The binder covers a loop-rich surface of an Acidobacteriota esterase, where a hydrophobic patch of methionine, leucine and phenylalanine is accompanied by exposed loop backbone and several lysines and arginines. All structures and effects described here are computed predictions, and none has been checked by experiment.

Target sequence: MIDPLSREAGYTYVVVYWIACRAGLCAVSHLYRRFQGAVFRNARLLRVWGPPGYDNAENGEHRFPVLYLNDGQNLFQAETSYTGVEWQMDETADRLIREGKISPLIVVGIDHGGKDRMKEYVPYRSFSPAILRPQGRRYPEFLMDEVMPFVARKYRVAAGTENVALGGSSLGGLIALYTAMARPGMIGRLLIESPSLFMSSRQLLREARGFKQWPQRVYMAMGTRESGRPDRDQSFVNDVLRLAQNMKESGLGEDRLRVNIAEGAAHSEAEWAKRLPDAMEFLFRP

The first baseline is an 84-residue minibinder that meets the target mainly through helices 2 and 3 and the loop between them.

Starting sequence: MKRRRRRRRKRLRKIIKKFKKELLKELNAYPNLTALDVQELAAKPILEAFAPDGEISPEEDEMIADFIYELYLQYRKNQQEKRQ

Backbone model:
Amino acid sequence: MIDPLSREAGYTYVVVYWIACRAGLCAVSHLYRRFQGAVFRNARLLRVWGPPGYDNAENGEHRFPVLYLNDGQNLFQAETSYTGVEWQMDETADRLIREGKISPLIVVGIDHGGKDRMKEYVPYRSFSPAILRPQGRRYPEFLMDEVMPFVARKYRVAAGTENVALGGSSLGGLIALYTAMARPGMIGRLLIESPSLFMSSRQLLREARGFKQWPQRVYMAMGTRESGRPDRDQSFVNDVLRLAQNMKESGLGEDRLRVNIAEGAAHSEAEWAKRLPDAMEFLFRP
Amino acid sequence: MKRRRRRRRKRLRKIIKKFKKELLKELNAYPNLTALDVQELAAKPILEAFAPDGEISPEEDEMIADFIYELYLQYRKNQQEKRQ
């Protein structure tokens, strides 16, 4: 929902080109960018949110860091989320920026590829669950060689690794972690919710054992009730703790790594939304 | 080679059709399955029947993925109706 009076009161709205139609005559009230590159053969929406003050005249030369989030359809509106629940990303970021708790940033939600989501978000062959022809090894190319340049051409994006954040939940968290490992030094901050580390017989965890070039700040979280099977739930927590230990051993102290094991929390957008203020403050405080 | 691929595709369609009702019934017995849960539960019987060696073509993989995605969407719809 975008209101011109909200802009005039200093409120920055999400600006995305969805189609040629505008202002409720031809399309929904929120406009998103249709994006199709060469790496994946599907089209998807990029959902762009700008911080308060983005359109102010005194900020016309200012460039902002960007948080890229997988499953962009879940971030801003309940009606576009598969579960009917969303992250409240725009509300949370707006409040924290206005309160001075985080620096202003742009958020880019990258919608998943629909039926292709699992193949795009899984980097290694998996037999349980079966993902026999994964395509996630190409996701870093998709993000860094196609999506990021497109966003930099359309919006005032700050240069430098410290201004690039990537995140996601579940498989979206898995592929975010993979991407940081596959392109070391290119991601400055990670926001990881409930990552599916069990995929591919925990191959990502094995690859992480020797990896040392973790981003400047990493937030990871896992609920203790995510599957409803106590043995599986414990193993999910153990996977995150093992990865966190690898990061600590490579040199990440408490100023760079935050791990939130959320007692009683399920695998859901509602739980990720609840934790979002903590994650954002850790990753983006001035 | 084309003849073998066409026979395999036809066989896969039959397997998918055979399992659809049974899989959906099994899935509907669970209240809070994620998409990954549905993938785990649905992919195994199909692959055991069609390609127990795990060797599938990109086209066959796409057919299985399309089916499981549709199954998940139907599961979601059925769960929403139960809440009413």

Trial 1. Status of P58A: predicted affinity retained from the baseline. P58, in binder helix 3, rests against target R133, which alanine only grazes. That contact seems to contribute little, and the baseline stays as it is.

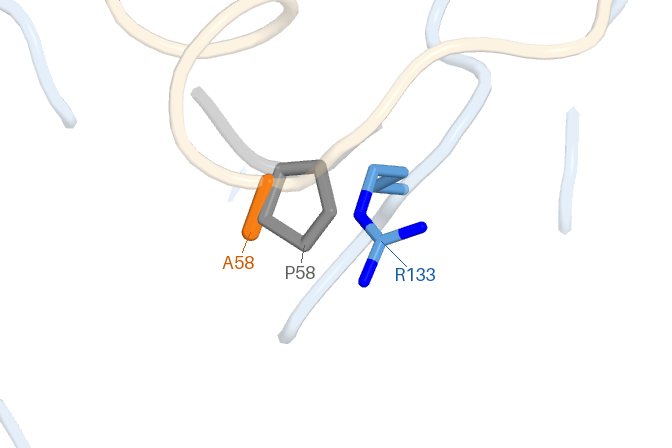
P58A beside target R133, with the old side chain in gray, the new one in orange and the target residue in blue. Dashes in these pictures mark polar contacts in a single prediction; the text goes by what most predictions agree on, which may be fewer bonds.

Trial 2. R76L appears inconsequential for predicted binding. R76, in helix 3, lies against target Y82 and hydrogen-bonds to its backbone. Leucine keeps the packing without the hydrogen bond, suggesting that the bond is dispensable. The baseline keeps R76.

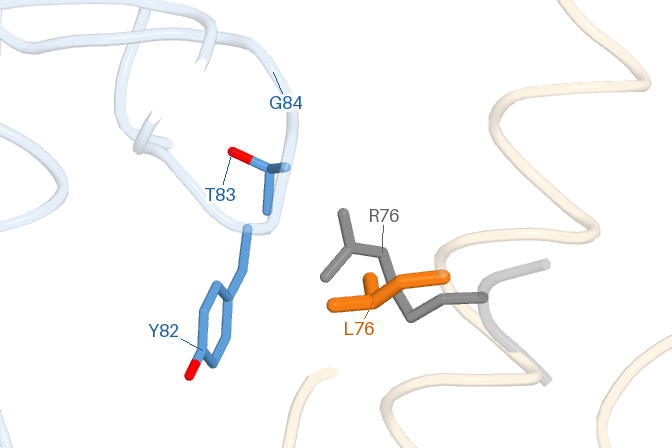
R76L with target Y82, T83 and G84.

Trial 3. If Y69K is applied to the binder, binding is expected to go down sharply. Y69, in helix 3, hydrogen-bonds to target Y82 and lies over G114 and K115. The variant cannot be placed reliably on the target. Plausibly, lysine both removes a broad packing surface and brings positive charge toward target K115.

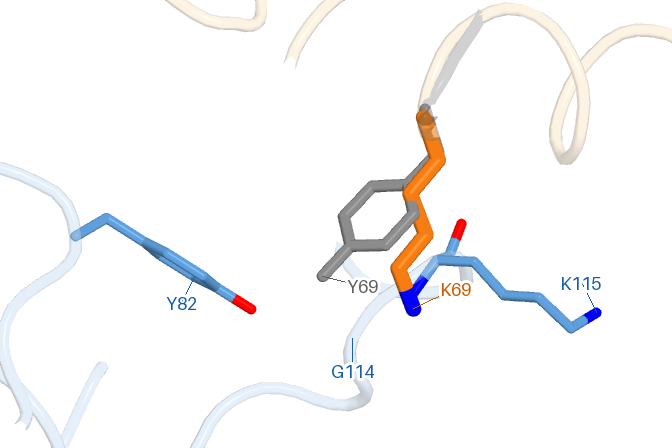
Y69K laid onto the baseline pose, with target Y82, G114 and K115.

Trial 4. Predicted affinity class for L36E: severely compromised. L36, in helix 2, sits against the hydrophobic patch at target M118, L171 and F198. No dependable binding mode emerges with glutamate, probably because burying a carboxylate among nonpolar side chains strips away its water without compensation.

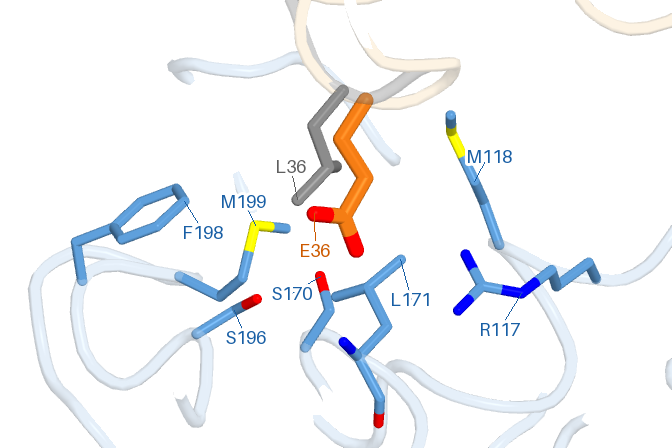
L36E laid onto the baseline pose, near target M118, L171, F198 and M199.

Trial 5. Q39E is evaluated for its effect on modelled binding, and the call is strongly unfavorable. Q39, in helix 2, contacts target M118, P129 and I131 and hydrogen-bonds to the A130 backbone. The variant's placement is uncertain. Glutamate has nearly the same shape, so its charge or the loss of the amide donor is the likely cause.

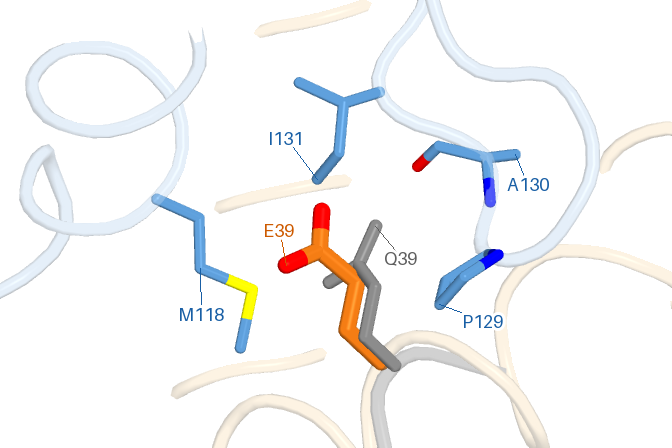
Q39E laid onto the baseline pose, with target M118, P129, A130 and I131.

Trial 6. Status of E55A/D61F: predicted affinity greatly diminished versus the baseline. Loop residue E55 only brushes target R125, whereas D61, in helix 3, forms a salt bridge with target K119 and touches R133. The variant yields no trustworthy complex. Losing an acid between two basic residues is a reasonable explanation, though neither substitution is tested alone.

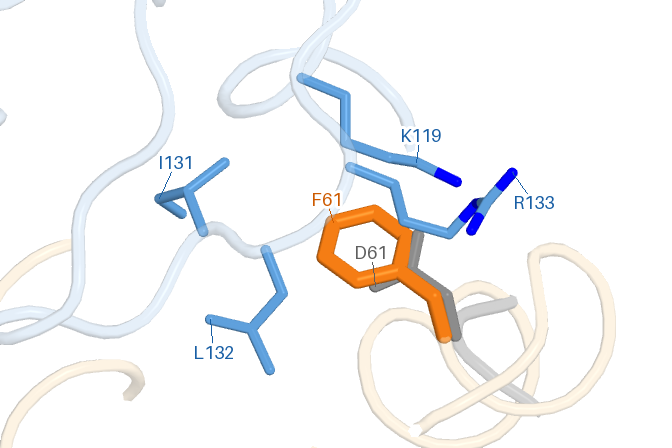
D61F laid onto the baseline pose, with target K119, I131, L132 and R133.

Trial 7. E40Y/G54L appears highly detrimental to predicted binding. E40, in helix 2, leans on target P129, and the backbone of loop residue G54 hydrogen-bonds to target R125. The variant has no well-defined position on the target. Tyrosine may crowd the target loop, or leucine may strain the binder loop; the two effects cannot be separated.

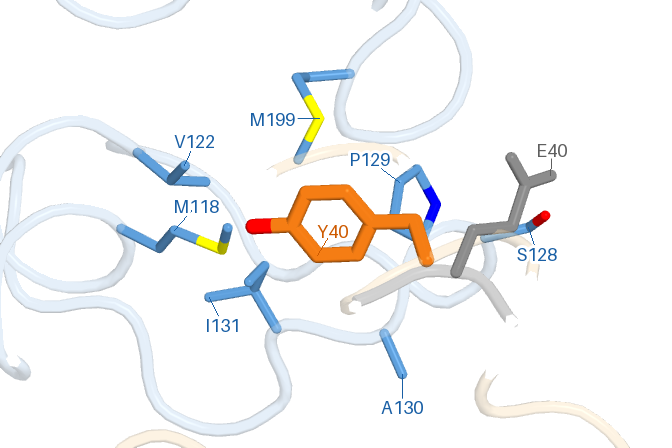
E40Y laid onto the baseline pose, near target M118, S128, P129 and M199.

Trial 8. If Y72E is applied, binding is expected to go up. Y72, in helix 3, has no consistent target contact, and glutamate only skims target Y82. Elsewhere, binder T34 gains packing against target H267. The contacts at position 72 do not explain the gain, which may be indirect. Y72E enters the baseline.

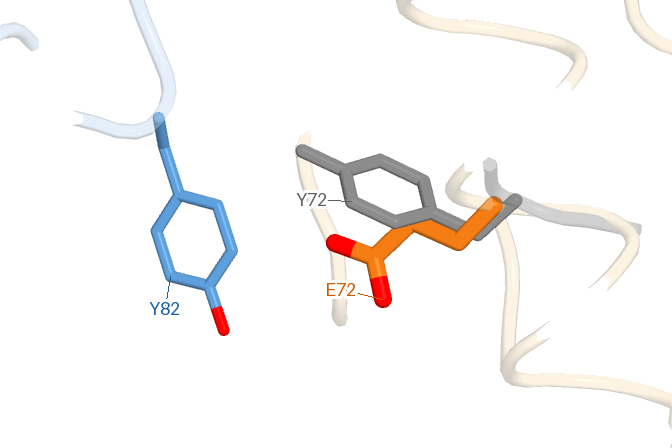
Y72E with target Y82.

Trial 9. Predicted affinity class for Q39H: unaltered. Histidine keeps the hydrogen bond to the target A130 backbone and the contact with I131, but gives up M118 and P129. Binder E40 also loses a hydrogen bond to target S128. Unlike glutamate, histidine can be a neutral donor, which may be why it is tolerated. Q39 stays.

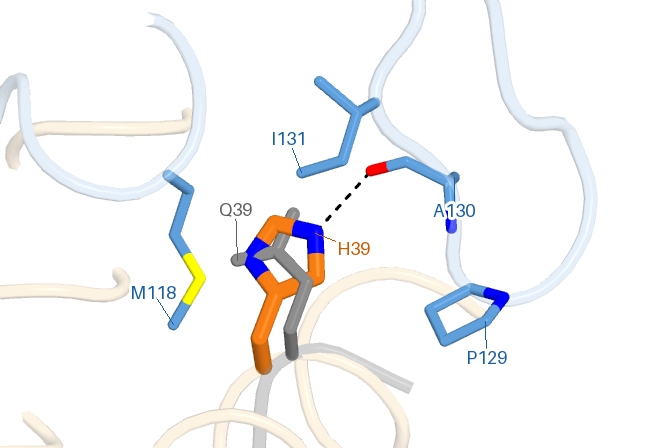
Q39H with target M118, P129, A130 and I131.

Trial 10. Q39V/I56V is evaluated for modelled binding, and the call is unfavorable. V39 still touches target M118 and P129 but loses I131 and the A130 hydrogen bond, the very contacts histidine preserves. In the binder loop, V56 keeps the packing against target L132 and the backbone hydrogen bond to R133. The contacts hint at position 39, but a cost from I56V cannot be excluded.

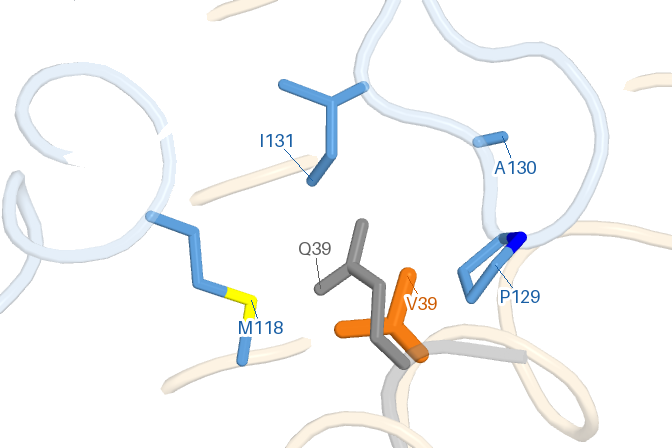
Q39V with target M118, P129, A130 and I131.

Trial 11. Status of G54M/D61E: predicted affinity retained. M54 loses the backbone hydrogen bond to target R125 and only grazes F127 and L132. E61 moves the salt bridge from target K119 to R133, and both packs against L132 and R133 and hydrogen-bonds to their backbone. Binder S57 gains a backbone hydrogen bond to target R133, while binder L47 leaves target L132. Gains and losses may cancel, and neither substitution is kept.

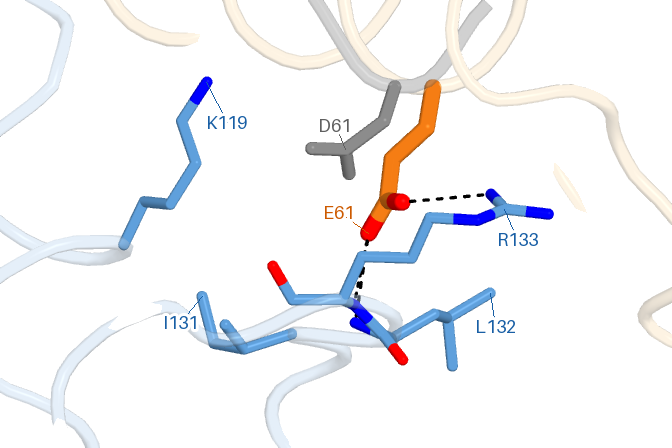
D61E with target K119, I131, L132 and R133.

Trial 12. Y69K/R76K appears very detrimental to predicted binding. In this baseline, Y69 covers target G114 and K115, and R76 touches target Y82. The variant cannot be positioned with confidence. The result echoes Y69K alone, so replacing the tyrosine with lysine is probably enough to explain it.

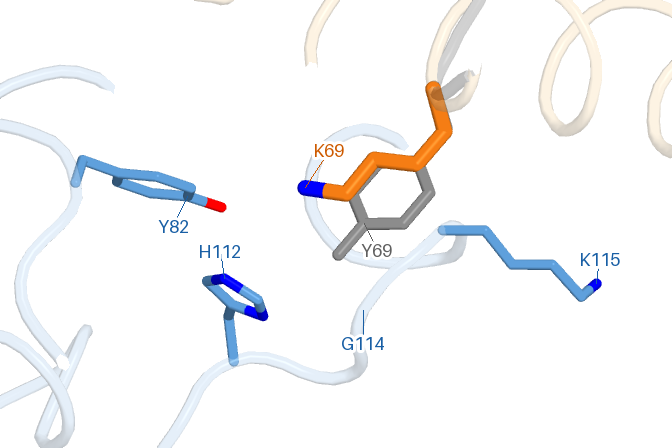
Y69K laid onto the baseline pose, with target Y82, H112, G114 and K115.

Trial 13. If E62D/D66E is applied, binding is expected to go up. Both positions lie in helix 3. E62 pairs with target R41 in the baseline, whereas the shorter D62 bridges target K115 and K119, despite approaching the like charge of D116. E66 keeps D66's packing against target K115 but loses its salt bridge. Engaging two lysines may outweigh these costs, although the gain belongs to the pair. Both substitutions join Y72E in the baseline.

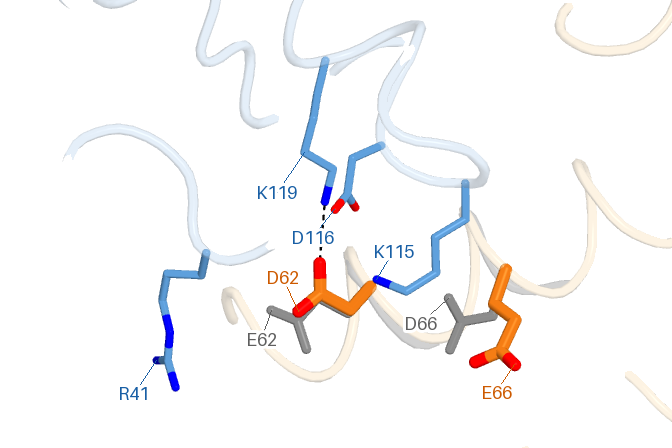
E62D/D66E with target R41, K115, D116 and K119.

Trial 14. Predicted affinity class for L36G: compromised. L36 now contacts target M118, P129, L171, F198 and M199, while glycine scarcely reaches M118 and P129. Glycine probably leaves the patch uncovered and may loosen helix 2. Together with L36E, this argues for nonpolar bulk here.

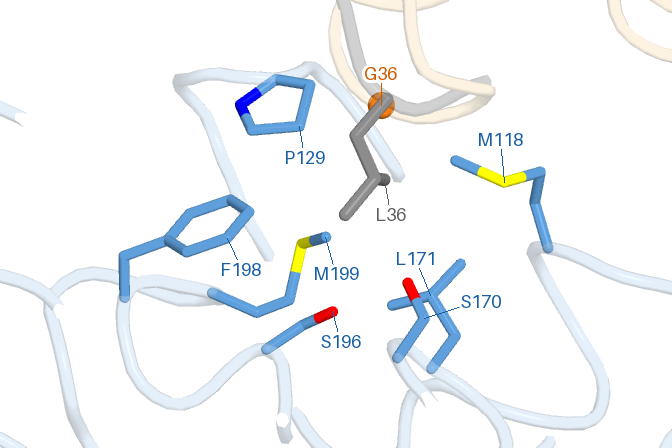
L36G near target M118, P129, L171, F198 and M199.

Trial 15. R76F is evaluated for modelled binding, and the call is neutral. Phenylalanine keeps the contact with target Y82 and adds T83. Binder A35 also reaches target Y82, while binder E40 loses packing against target S128. As with leucine, touching Y82 seems sufficient without a charge. R76 stays.

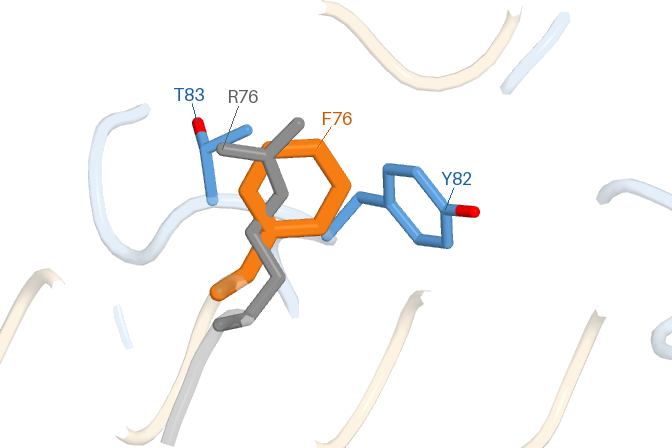
R76F with target Y82 and T83.

Trial 16. Status of P58E: predicted affinity retained from the baseline. Packing against target R133 gives way to a salt bridge with target R41, which binder D62 also picks up. Surface ion pairs often barely repay the water they displace, which may apply here. P58 stays.

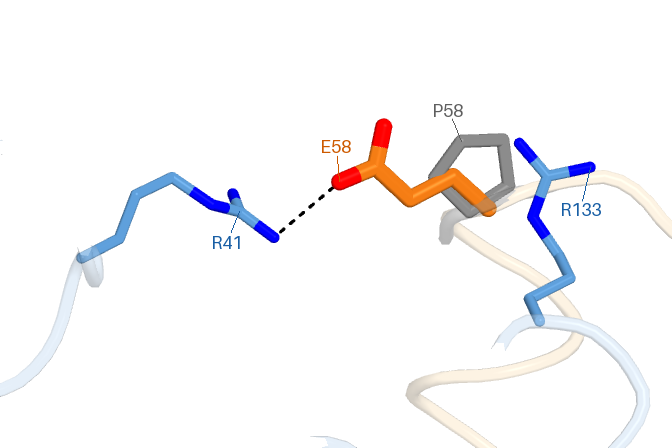
P58E with target R41 and R133.

Trial 17. A65Y/E72F appears strongly detrimental to predicted binding. A65, in helix 3, hardly reaches target K115 and K119, whereas tyrosine packs against K115, M118 and K119 and hydrogen-bonds to their backbone. F72 touches target Y82, where E72 has no stable contact. Binder E40 and E66 gain salt bridges to target R232 and K115, respectively, but binder D37 loses its bridge to R232 and E40 loses its hold on target S128. These contacts do not readily explain so large a drop. Crowding at position 65 or removal of the favorable E72 could contribute.

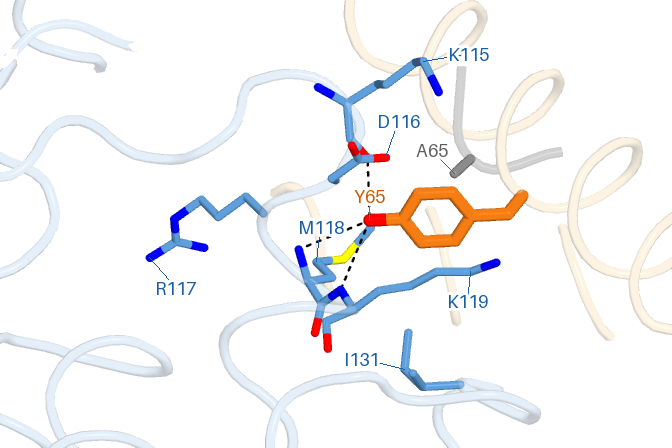
A65Y near target K115, M118 and K119.

The best design overall is E62D/D66E/Y72E. It is predicted to bind far better than the starting design, and its interface is modelled with confidence.

Final sequence: MKRRRRRRRKRLRKIIKKFKKELLKELNAYPNLTALDVQELAAKPILEAFAPDGEISPEEDDMIAEFIYELELQYRKNQQEKRQ

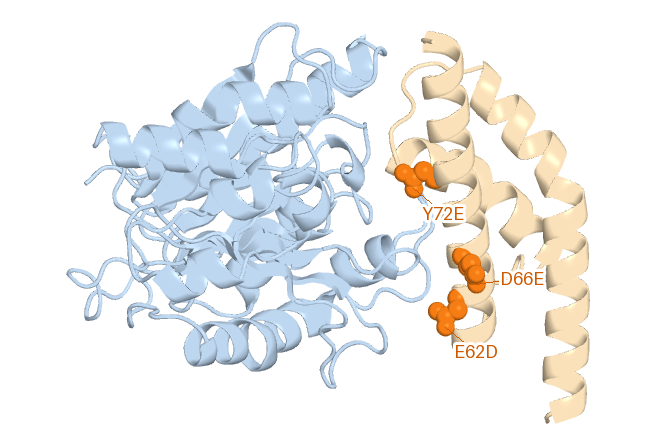
The final complex, with the target in pale blue, the binder in pale orange and the side chains of E62D/D66E/Y72E as orange spheres.

For this target, the predictions favor a nonpolar side chain such as leucine at binder position 36, covering the patch around target M118, L171 and F198. At 39 they favor a neutral hydrogen-bond donor, glutamine or histidine, that reaches the target A130 backbone. At 69 they favor tyrosine lying over target G114 and K115. Helix 3 does best with acids facing target K115, K119 and R133, with aspartate at 61 and the D62/E66 combination, and with glutamate rather than an aromatic ring at 72. Positions 58 and 76 tolerate each single substitution tried.

The predictions disfavor an acid at 36 or 39, glycine at 36 and lysine at 69. Aromatic residues at 40, 61 and 65 also deserve caution, though each is seen only alongside a second substitution. Added contacts alone are no assurance of better predicted binding.